# Side-chain swaps in a nanobody against Cyclin-U4-1

Target, Cyclin-U4-1 from Arabidopsis thaliana: MAELENPSVMSKLIAFLSSLLERVAESNDLTRRVATQSQRVSVFHGLSRPTITIQSYLERIFKYANCSPSCFVVAYVYLDRFTHRQPSLPINSFNVHRLLITSVMVAAKFLDDLYYNNAYYAKVGGISTKEMNFLELDFLFGLGFELNVTPNTFNAYFSYLQKEMTLLQPLSLVVVPSSRSLITFNDDEASHQKQQQQQLAV

Starting nanobody, numbered sequentially along its chain: QLQLVESGGGLVQAGGSLRLSCTASGSAEFMGWFRQGPGKEREFVAVIYVGSGDLYYVDSVKGRFTISRDNAKNTLYLQMNSLKSEDTAVYYCAALARGGGSLKMYWGKGTRVTVSS

Predicted starting complex, target first:
Amino acid sequence: MAELENPSVMSKLIAFLSSLLERVAESNDLTRRVATQSQRVSVFHGLSRPTITIQSYLERIFKYANCSPSCFVVAYVYLDRFTHRQPSLPINSFNVHRLLITSVMVAAKFLDDLYYNNAYYAKVGGISTKEMNFLELDFLFGLGFELNVTPNTFNAYFSYLQKEMTLLQPLSLVVVPSSRSLITFNDDEASHQKQQQQQLAV
Amino acid sequence: QLQLVESGGGLVQAGGSLRLSCTASGSAEFMGWFRQGPGKEREFVAVIYVGSGDLYYVDSVKGRFTISRDNAKNTLYLQMNSLKSEDTAVYYCAALARGGGSLKMYWGKGTRVTVSS
């Protein structure tokens, strides 16, 4: 938590998340073109391919969403959960921007004592308020309304992200591969009670 | 704690109509109708964002179902016309609202709609 208030840590986190999502989107773009079983089209898809890069978009969200730094780790947890629950809707270049602004907005509303209305986040995301509302609805449904992130889950994801940022290990670009090892980061029963007492704080 | 109470479900022939009602004890960011058919997961049907009044429908009900809200009675409605057998489900009123400092989804107990051929 205190580490996320270090600007250097957050800058590295934003860069890593951007790089990861670029690789995932590129891989899934190729699969979309050749697959006979089409990737499902959703409200996150259907816009033209944005000209803004994923990194520039995520940097804009970080600068203007006015949310706690923890929201970006939680947004990553939500994206991982979303892809596991929605295997027919992989992250690609047509949906990643809308998934990013939506996941950060939902994280901010869940975690922060002070958050903004959807018109504010729509402005940050460069979309209409009506569209932001629809994305929120579809994202919440896609998550099965499971918004809670235990302290153990949060720490597991953050520790993994920190490790990836320092080790520069080669990664598989198929789906979110680092998230597939969540079994090794499962909240065991001995850890669950700490989630309720600590709450994810800024 | 937000409370949601549905009514208006029942048995209807295909092509018929029903109107569902949901009375809410408080305010929400959005309110809506969700349904769960036999052996299926719960799915979104129609939502109204309370502040803006914006309406959203799943494609399969567009043109047939109309969501509306009576602010004076704090009551949400779903007018269901041209009913089809695939509309058979338990219909839940639902709301997204802050409770106890956290964003939560609140659910009614559900009202059953059966569409017979």

Nothing was measured in a lab: every structure and outcome here was a computed prediction.

## 1. Y49F+S52D+L96F

These swaps yielded a tighter predicted binder, which became the working design. Binder Phe49 gave up tyrosine's hydrogen bonds but gained packing against target Leu137, while binder Asp52 hydrogen-bonded to target Asn133. Binder Phe96 kept leucine's contact with target Leu140 and also reached Leu147. Greater hydrophobic coverage plausibly helped, though no swap was isolated.

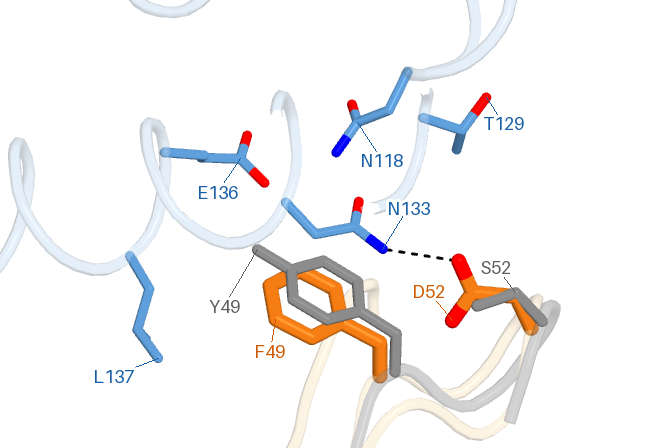
Y49F+S52D, with old side chains gray, new ones orange, and target residues, including Asn133, Glu136 and Leu137, blue. Here and below, any dashes link polar atoms that lie close in one sampled model; the text counts only contacts that most of the models share.

## 2. E29D

Following E29D, the complex showed impaired binding in the prediction. The shorter acid kept the salt bridge to target Lys109 but no longer packed against it, and two hydrophobic contacts disappeared elsewhere. Glutamate's extra reach apparently mattered.

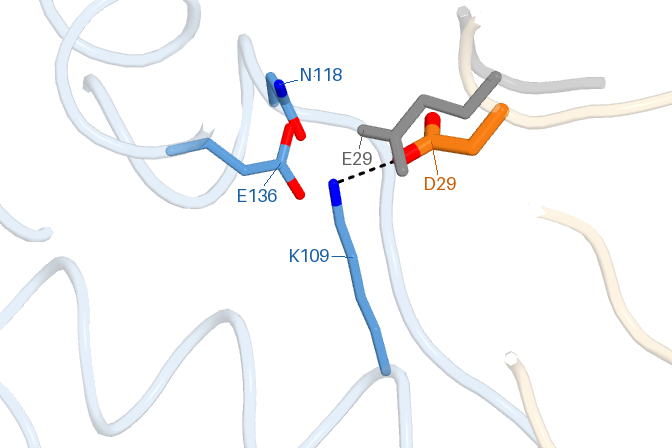
E29D beside target Lys109, Asn118 and Glu136.

## 3. F49Y+R98K+G99V

Our calculations indicated that this trio strongly disfavored complex formation. Binder Phe49 had touched target Asn133 and Leu137, and binder Arg98 had engaged target Asp112 and Tyr115. The variant could not be placed reliably, leaving the cause unclear.

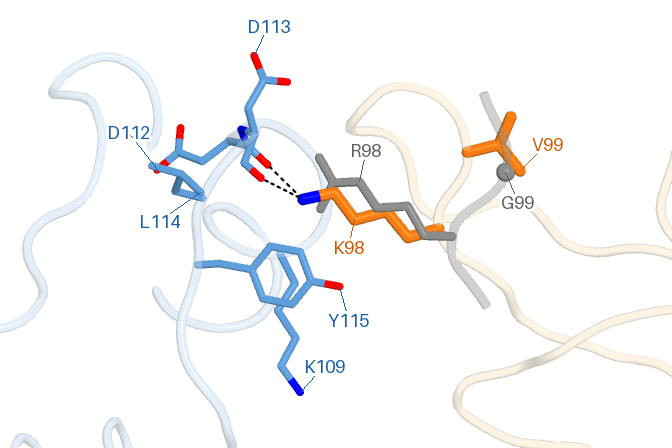
R98K+G99V with target Lys109, Asp112 and Tyr115.

## 4. F49Y+R98K+K104G

Binding was expected to be stronger for this variant, and it became the working design. Binder Tyr49 regained its hydrogen bonds, while Lys98 held the backbone of target Asp112 without arginine's packing on Tyr115. Binder Gly104 made no lasting contact, but neighboring Leu103 now met target Phe110, perhaps because glycine let the loop adjust.

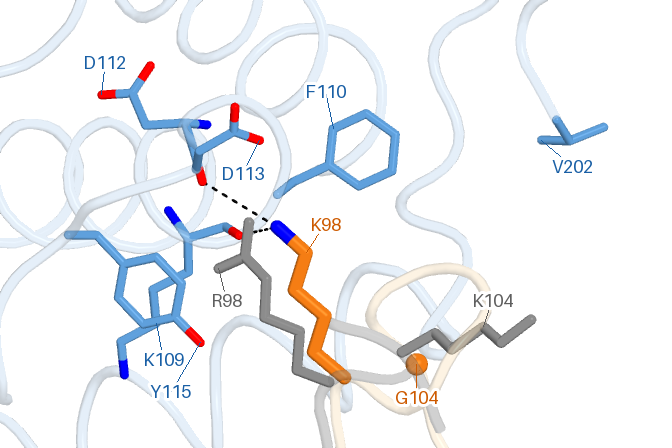
R98K+K104G with target Phe110, Asp112 and Tyr115.

## 5. F96R

With F96R, the binder was predicted to bind far less avidly. Arginine still touched target Leu140 but lost Leu147, and binder Lys98 lost its backbone hydrogen bond to the target. Placing a charge among leucines was probably costly.

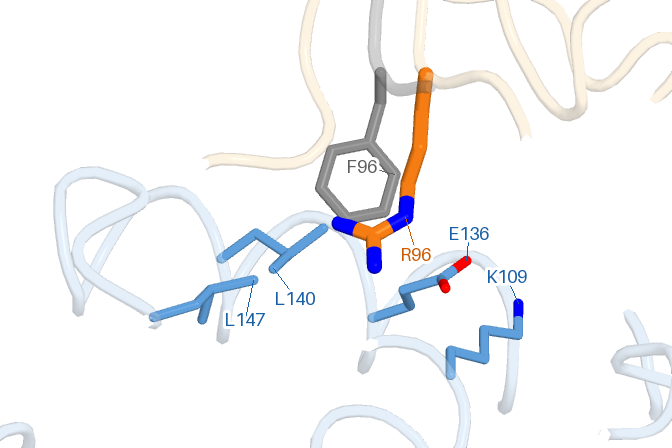
F96R near target Leu140 and Leu147.

## 6. F96Y+K98R+G99V

The modelled interface came out slightly worse than the working design's. Binder Tyr96 preserved both leucine contacts, and Arg98 moved its hydrogen bond from the backbone of target Asp112 to that of Lys109. Binder Leu103 lost target Phe110, a possible cost that could not be assigned to one swap.

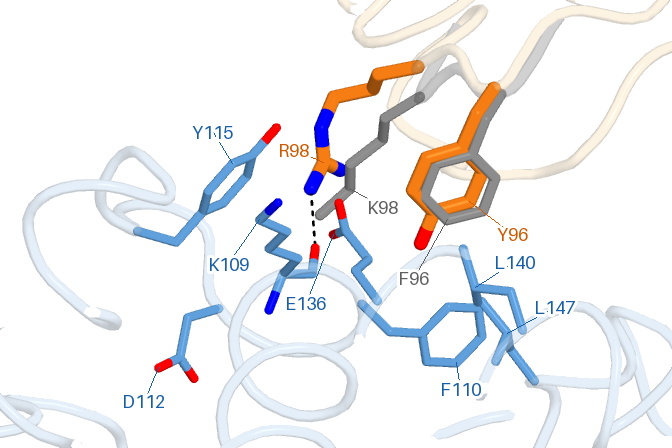
F96Y+K98R with target Lys109, Tyr115, Leu140 and Leu147.

## 7. E29R+V47I+F96Y

These swaps yielded a far looser predicted binder with no dependable placement. Binder Glu29 had paired with target Lys109, so reversing its charge may have introduced repulsion, although the two milder swaps could have contributed.

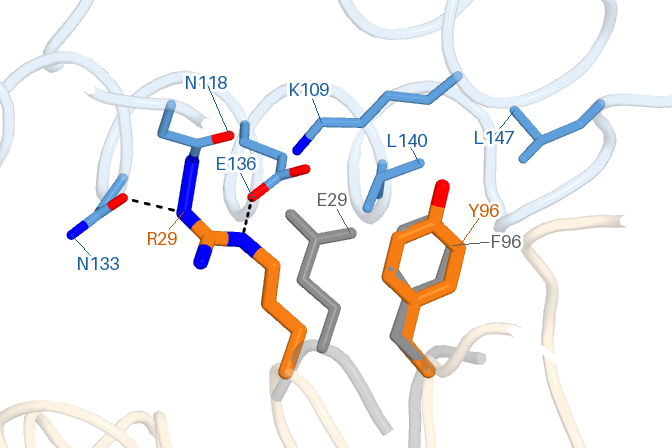
E29R+F96Y with target Lys109, Glu136 and Leu140.

## 8. G51D+F96D+K98R

Modelled binding was severely impaired after these swaps, and no trustworthy complex emerged. The likeliest suspect was binder Asp96, a small, charged residue where an aromatic ring had covered target Leu140 and Leu147, but it was not tested alone.

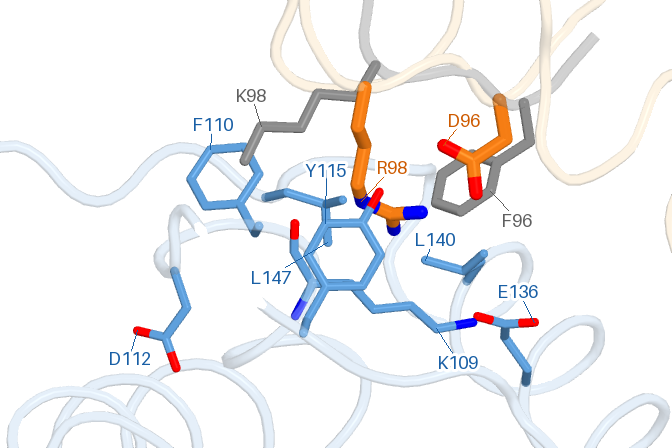
F96D+K98R with target Asp112, Leu140 and Leu147.

## 9. K98I

The calculations indicated that K98I strongly disfavored the complex. Isoleucine packed against target Lys109 and Tyr115 but could not replace lysine's hydrogen bond to the Asp112 backbone. Binder Leu103 also lost target Lys109 and Phe110. This suggested that binder position 98 needed a long hydrogen-bond donor.

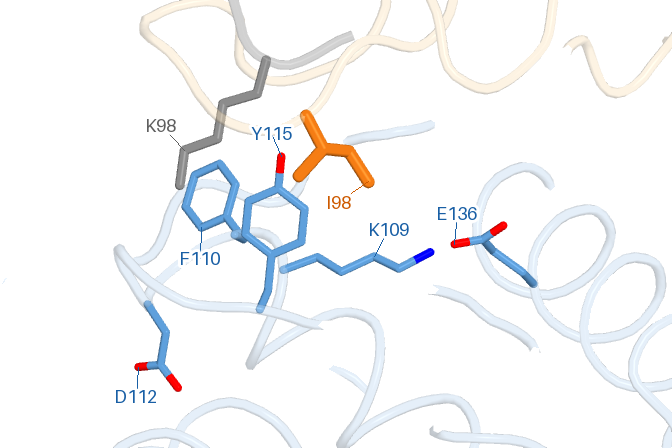
K98I beside target Lys109, Asp112 and Tyr115.

## 10. F96P

For F96P, expected binding was far weaker than the working design's. The binder shifted, with proline touching target Phe110 instead of Leu140 and Leu147. Proline both removed the aromatic ring and constrained the backbone, and either could have unsettled the interface.

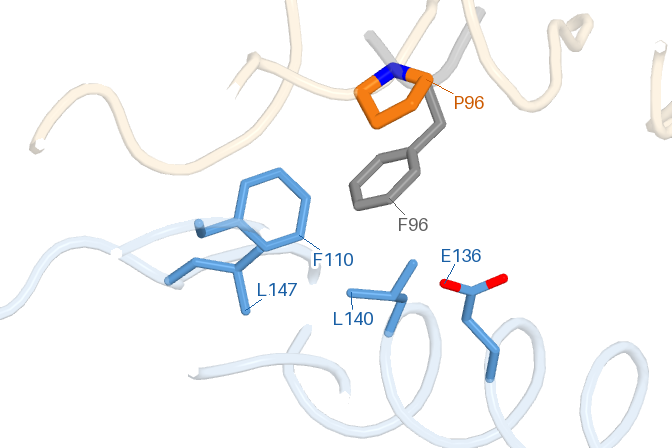
F96P with target Phe110, Leu140 and Leu147.

## 11. E29Y+F30W+V47L

This variant was predicted to bind about as before and was not carried forward. Binder Tyr29 lost the salt bridge to target Lys109 but still packed there and hydrogen-bonded to Tyr115. Binder Trp30 exchanged target Leu140 for Phe145, while binder Leu47 kept target Leu137. Gains and losses seemed to cancel.

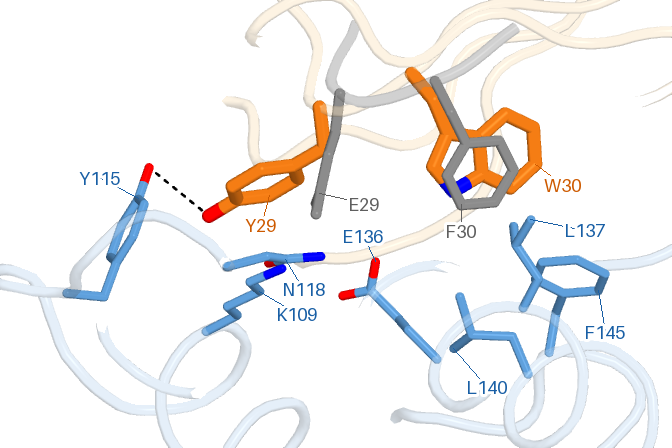
E29Y+F30W with target Lys109, Tyr115, Leu137 and Phe145.

## 12. F30R+Y49Q+F96I

The computed interface was far worse, with no credible binding arrangement. The binder lost rings that had covered target Asn133, Leu137, Leu140 and Leu147. Charged, polar or smaller replacements probably suited that largely hydrophobic surface poorly.

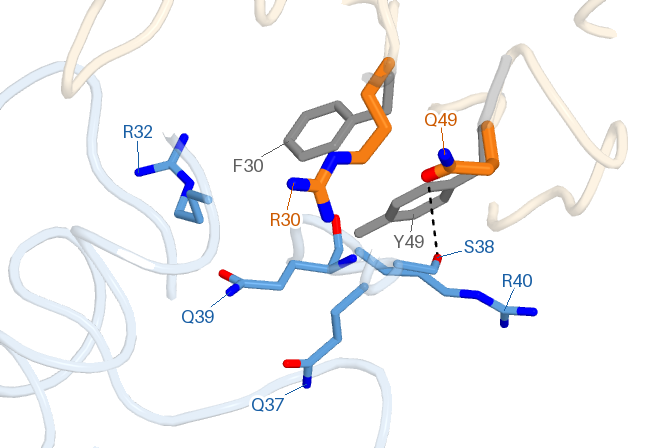
F30R+Y49Q, with the old binder laid onto the new pose near target Arg32, Gln37 and Arg40.

## 13. F30P+Y56D+K98D

Together, these swaps gave a much looser predicted binder. It moved to another surface, where binder Pro30 touched target Ala156 and Tyr160, and binder Asp98 paired with target Arg23. The new salt bridge apparently could not make up for leaving the original site.

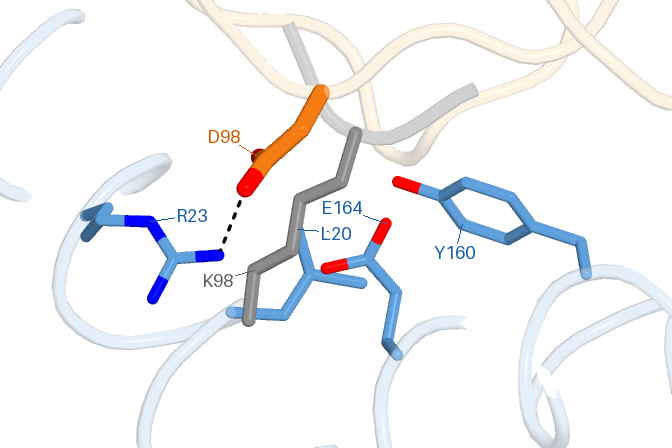
K98D, with the old binder laid onto the new pose near target Arg23, Tyr160 and Glu164.

## 14. K98R

Following K98R, predicted binding was essentially unchanged, and lysine stayed. Arginine kept the hydrogen bond to the backbone of target Asp112 and added others to Lys109 and Tyr115. Either long, positive side chain seemed adequate, and the extra bonds brought no clear gain.

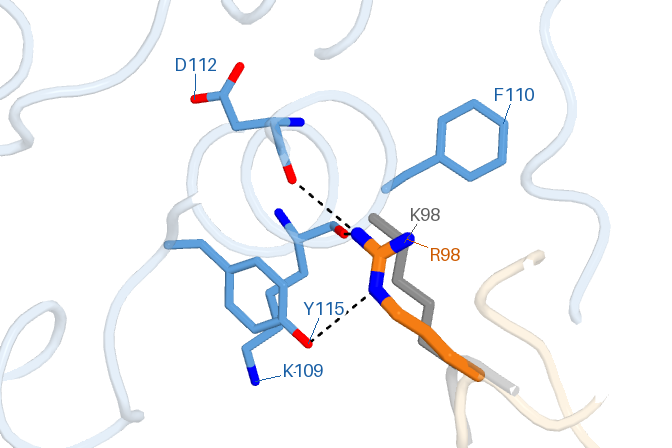
K98R beside target Lys109, Asp112 and Tyr115.

## 15. Y49N

By our calculations, Y49N heavily disfavored complex formation and left the binder's position uncertain. Binder Tyr49 had lain against target Asn133 and hydrogen-bonded to its backbone and to Glu136. Asparagine could also form hydrogen bonds, but presumably lacked the ring's reach and packing surface.

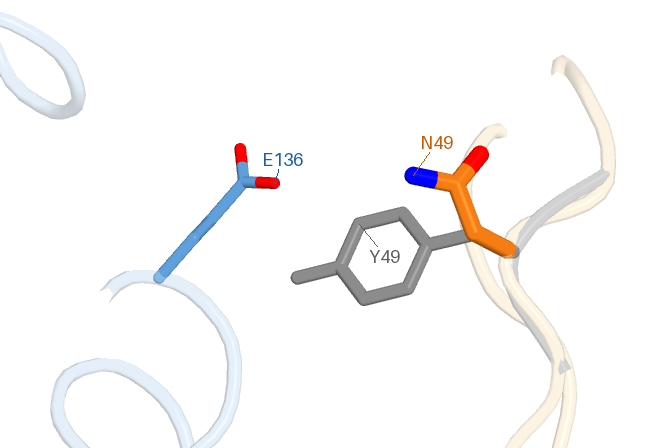
Y49N, with the old binder laid onto the new pose near target Glu136.

## 16. Y49F+L55T+G99V

Expected binding was slightly stronger for this variant, which became the working design. Binder Phe49 again traded hydrogen bonds for packing against target Leu137. Binder Thr55 and Val99 made no persistent contacts, but Lys98 gained a hydrogen bond to the backbone of target Phe110, possibly through a small loop adjustment.

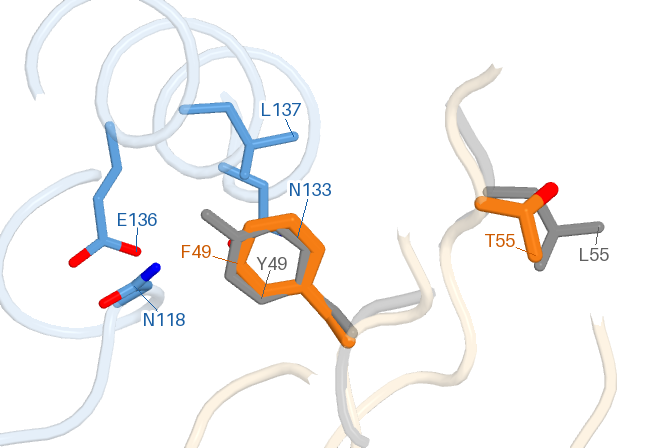
Y49F+L55T with target Asn133, Glu136 and Leu137.

## 17. F49Y+K98R+V99I

With these swaps, the modelled binder held the target less avidly. Binder Tyr49 recovered its hydrogen bonds but left target Leu137, binder Arg98 missed the backbone of target Phe110, and binder Ile99 stayed out of steady contact. Binder Glu29 and Asp54 also lost hydrogen bonds, so small losses may have accumulated.

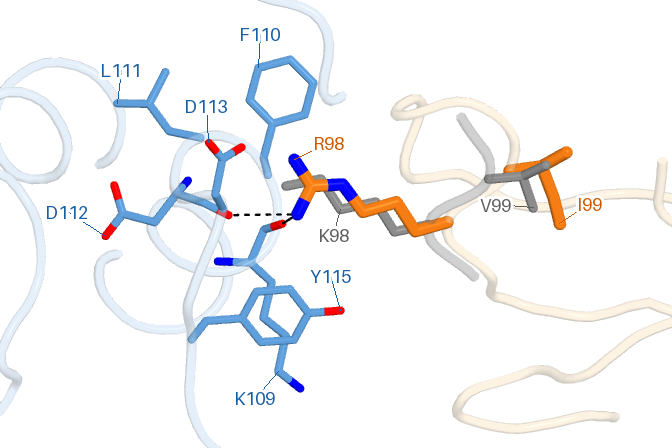
K98R+V99I with target Lys109, Phe110, Asp112 and Tyr115.

## 18. G51D

The predicted interface was slightly better with G51D, and the swap was kept. Glycine had made no steady contact and aspartate only grazed target Asn117, so the contacts did not explain the gain.

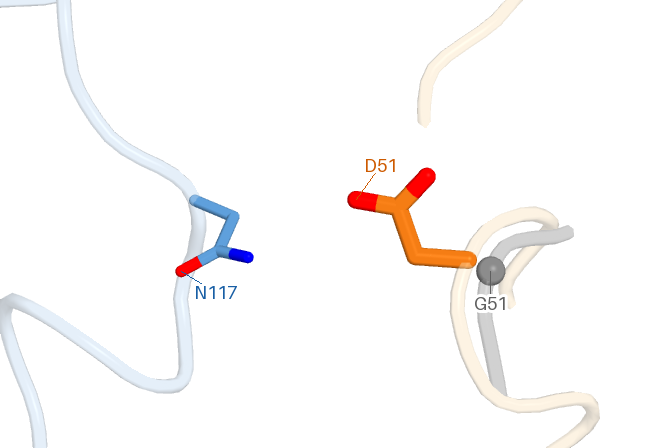
G51D near target Asn117.

## The final design and what the predictions favored

Variant 18 was the best overall, with far better predicted binding than the start and a confidently modelled interface. It carried Y49F+G51D+S52D+L55T+L96F+R98K+G99V+K104G.

Final nanobody: QLQLVESGGGLVQAGGSLRLSCTASGSAEFMGWFRQGPGKEREFVAVIFVDDGDTYYVDSVKGRFTISRDNAKNTLYLQMNSLKSEDTAVYYCAAFAKVGGSLGMYWGKGTRVTVSS

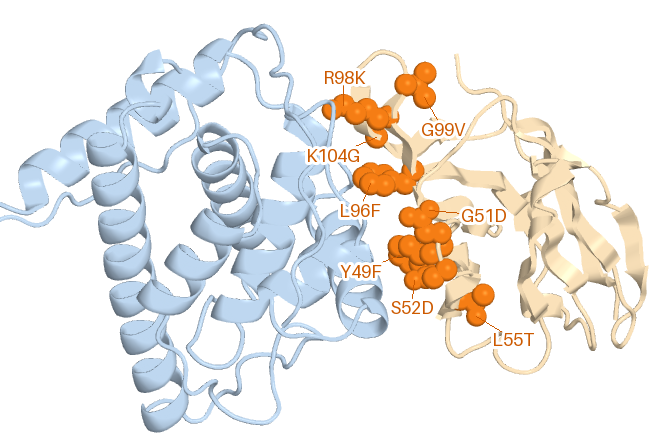
The whole final complex, with the target pale blue, the binder pale orange and side chains that differ from the start as orange spheres.

The predictions favored hydrophobic cover for target Leu137, Leu140, Phe141, Phe145 and Leu147, supplied by binder phenylalanines 30, 34, 44, 49 and 96, with Val47, Leu103 and Met105. Binder position 96 did best with phenylalanine. Position 49 favored an aromatic ring, with both phenylalanine and tyrosine appearing in improved variants.

Around this core, the favored designs had polar anchors. Lysine or arginine at binder position 98 donated hydrogen bonds to the target backbone around Asp112, and glutamate at binder position 29 suited target Lys109 better than aspartate did. Binder Asp52, Asp54 and Tyr56 engaged the target's Lys130 and Asn133 region.

The clearest things to avoid in the binder were arginine or proline at 96, isoleucine at 98 and asparagine at 49, each predicted to be very damaging alone. Combinations that reversed the charge at 29 or 98, or put a charge at 30 or 96, also fared far worse.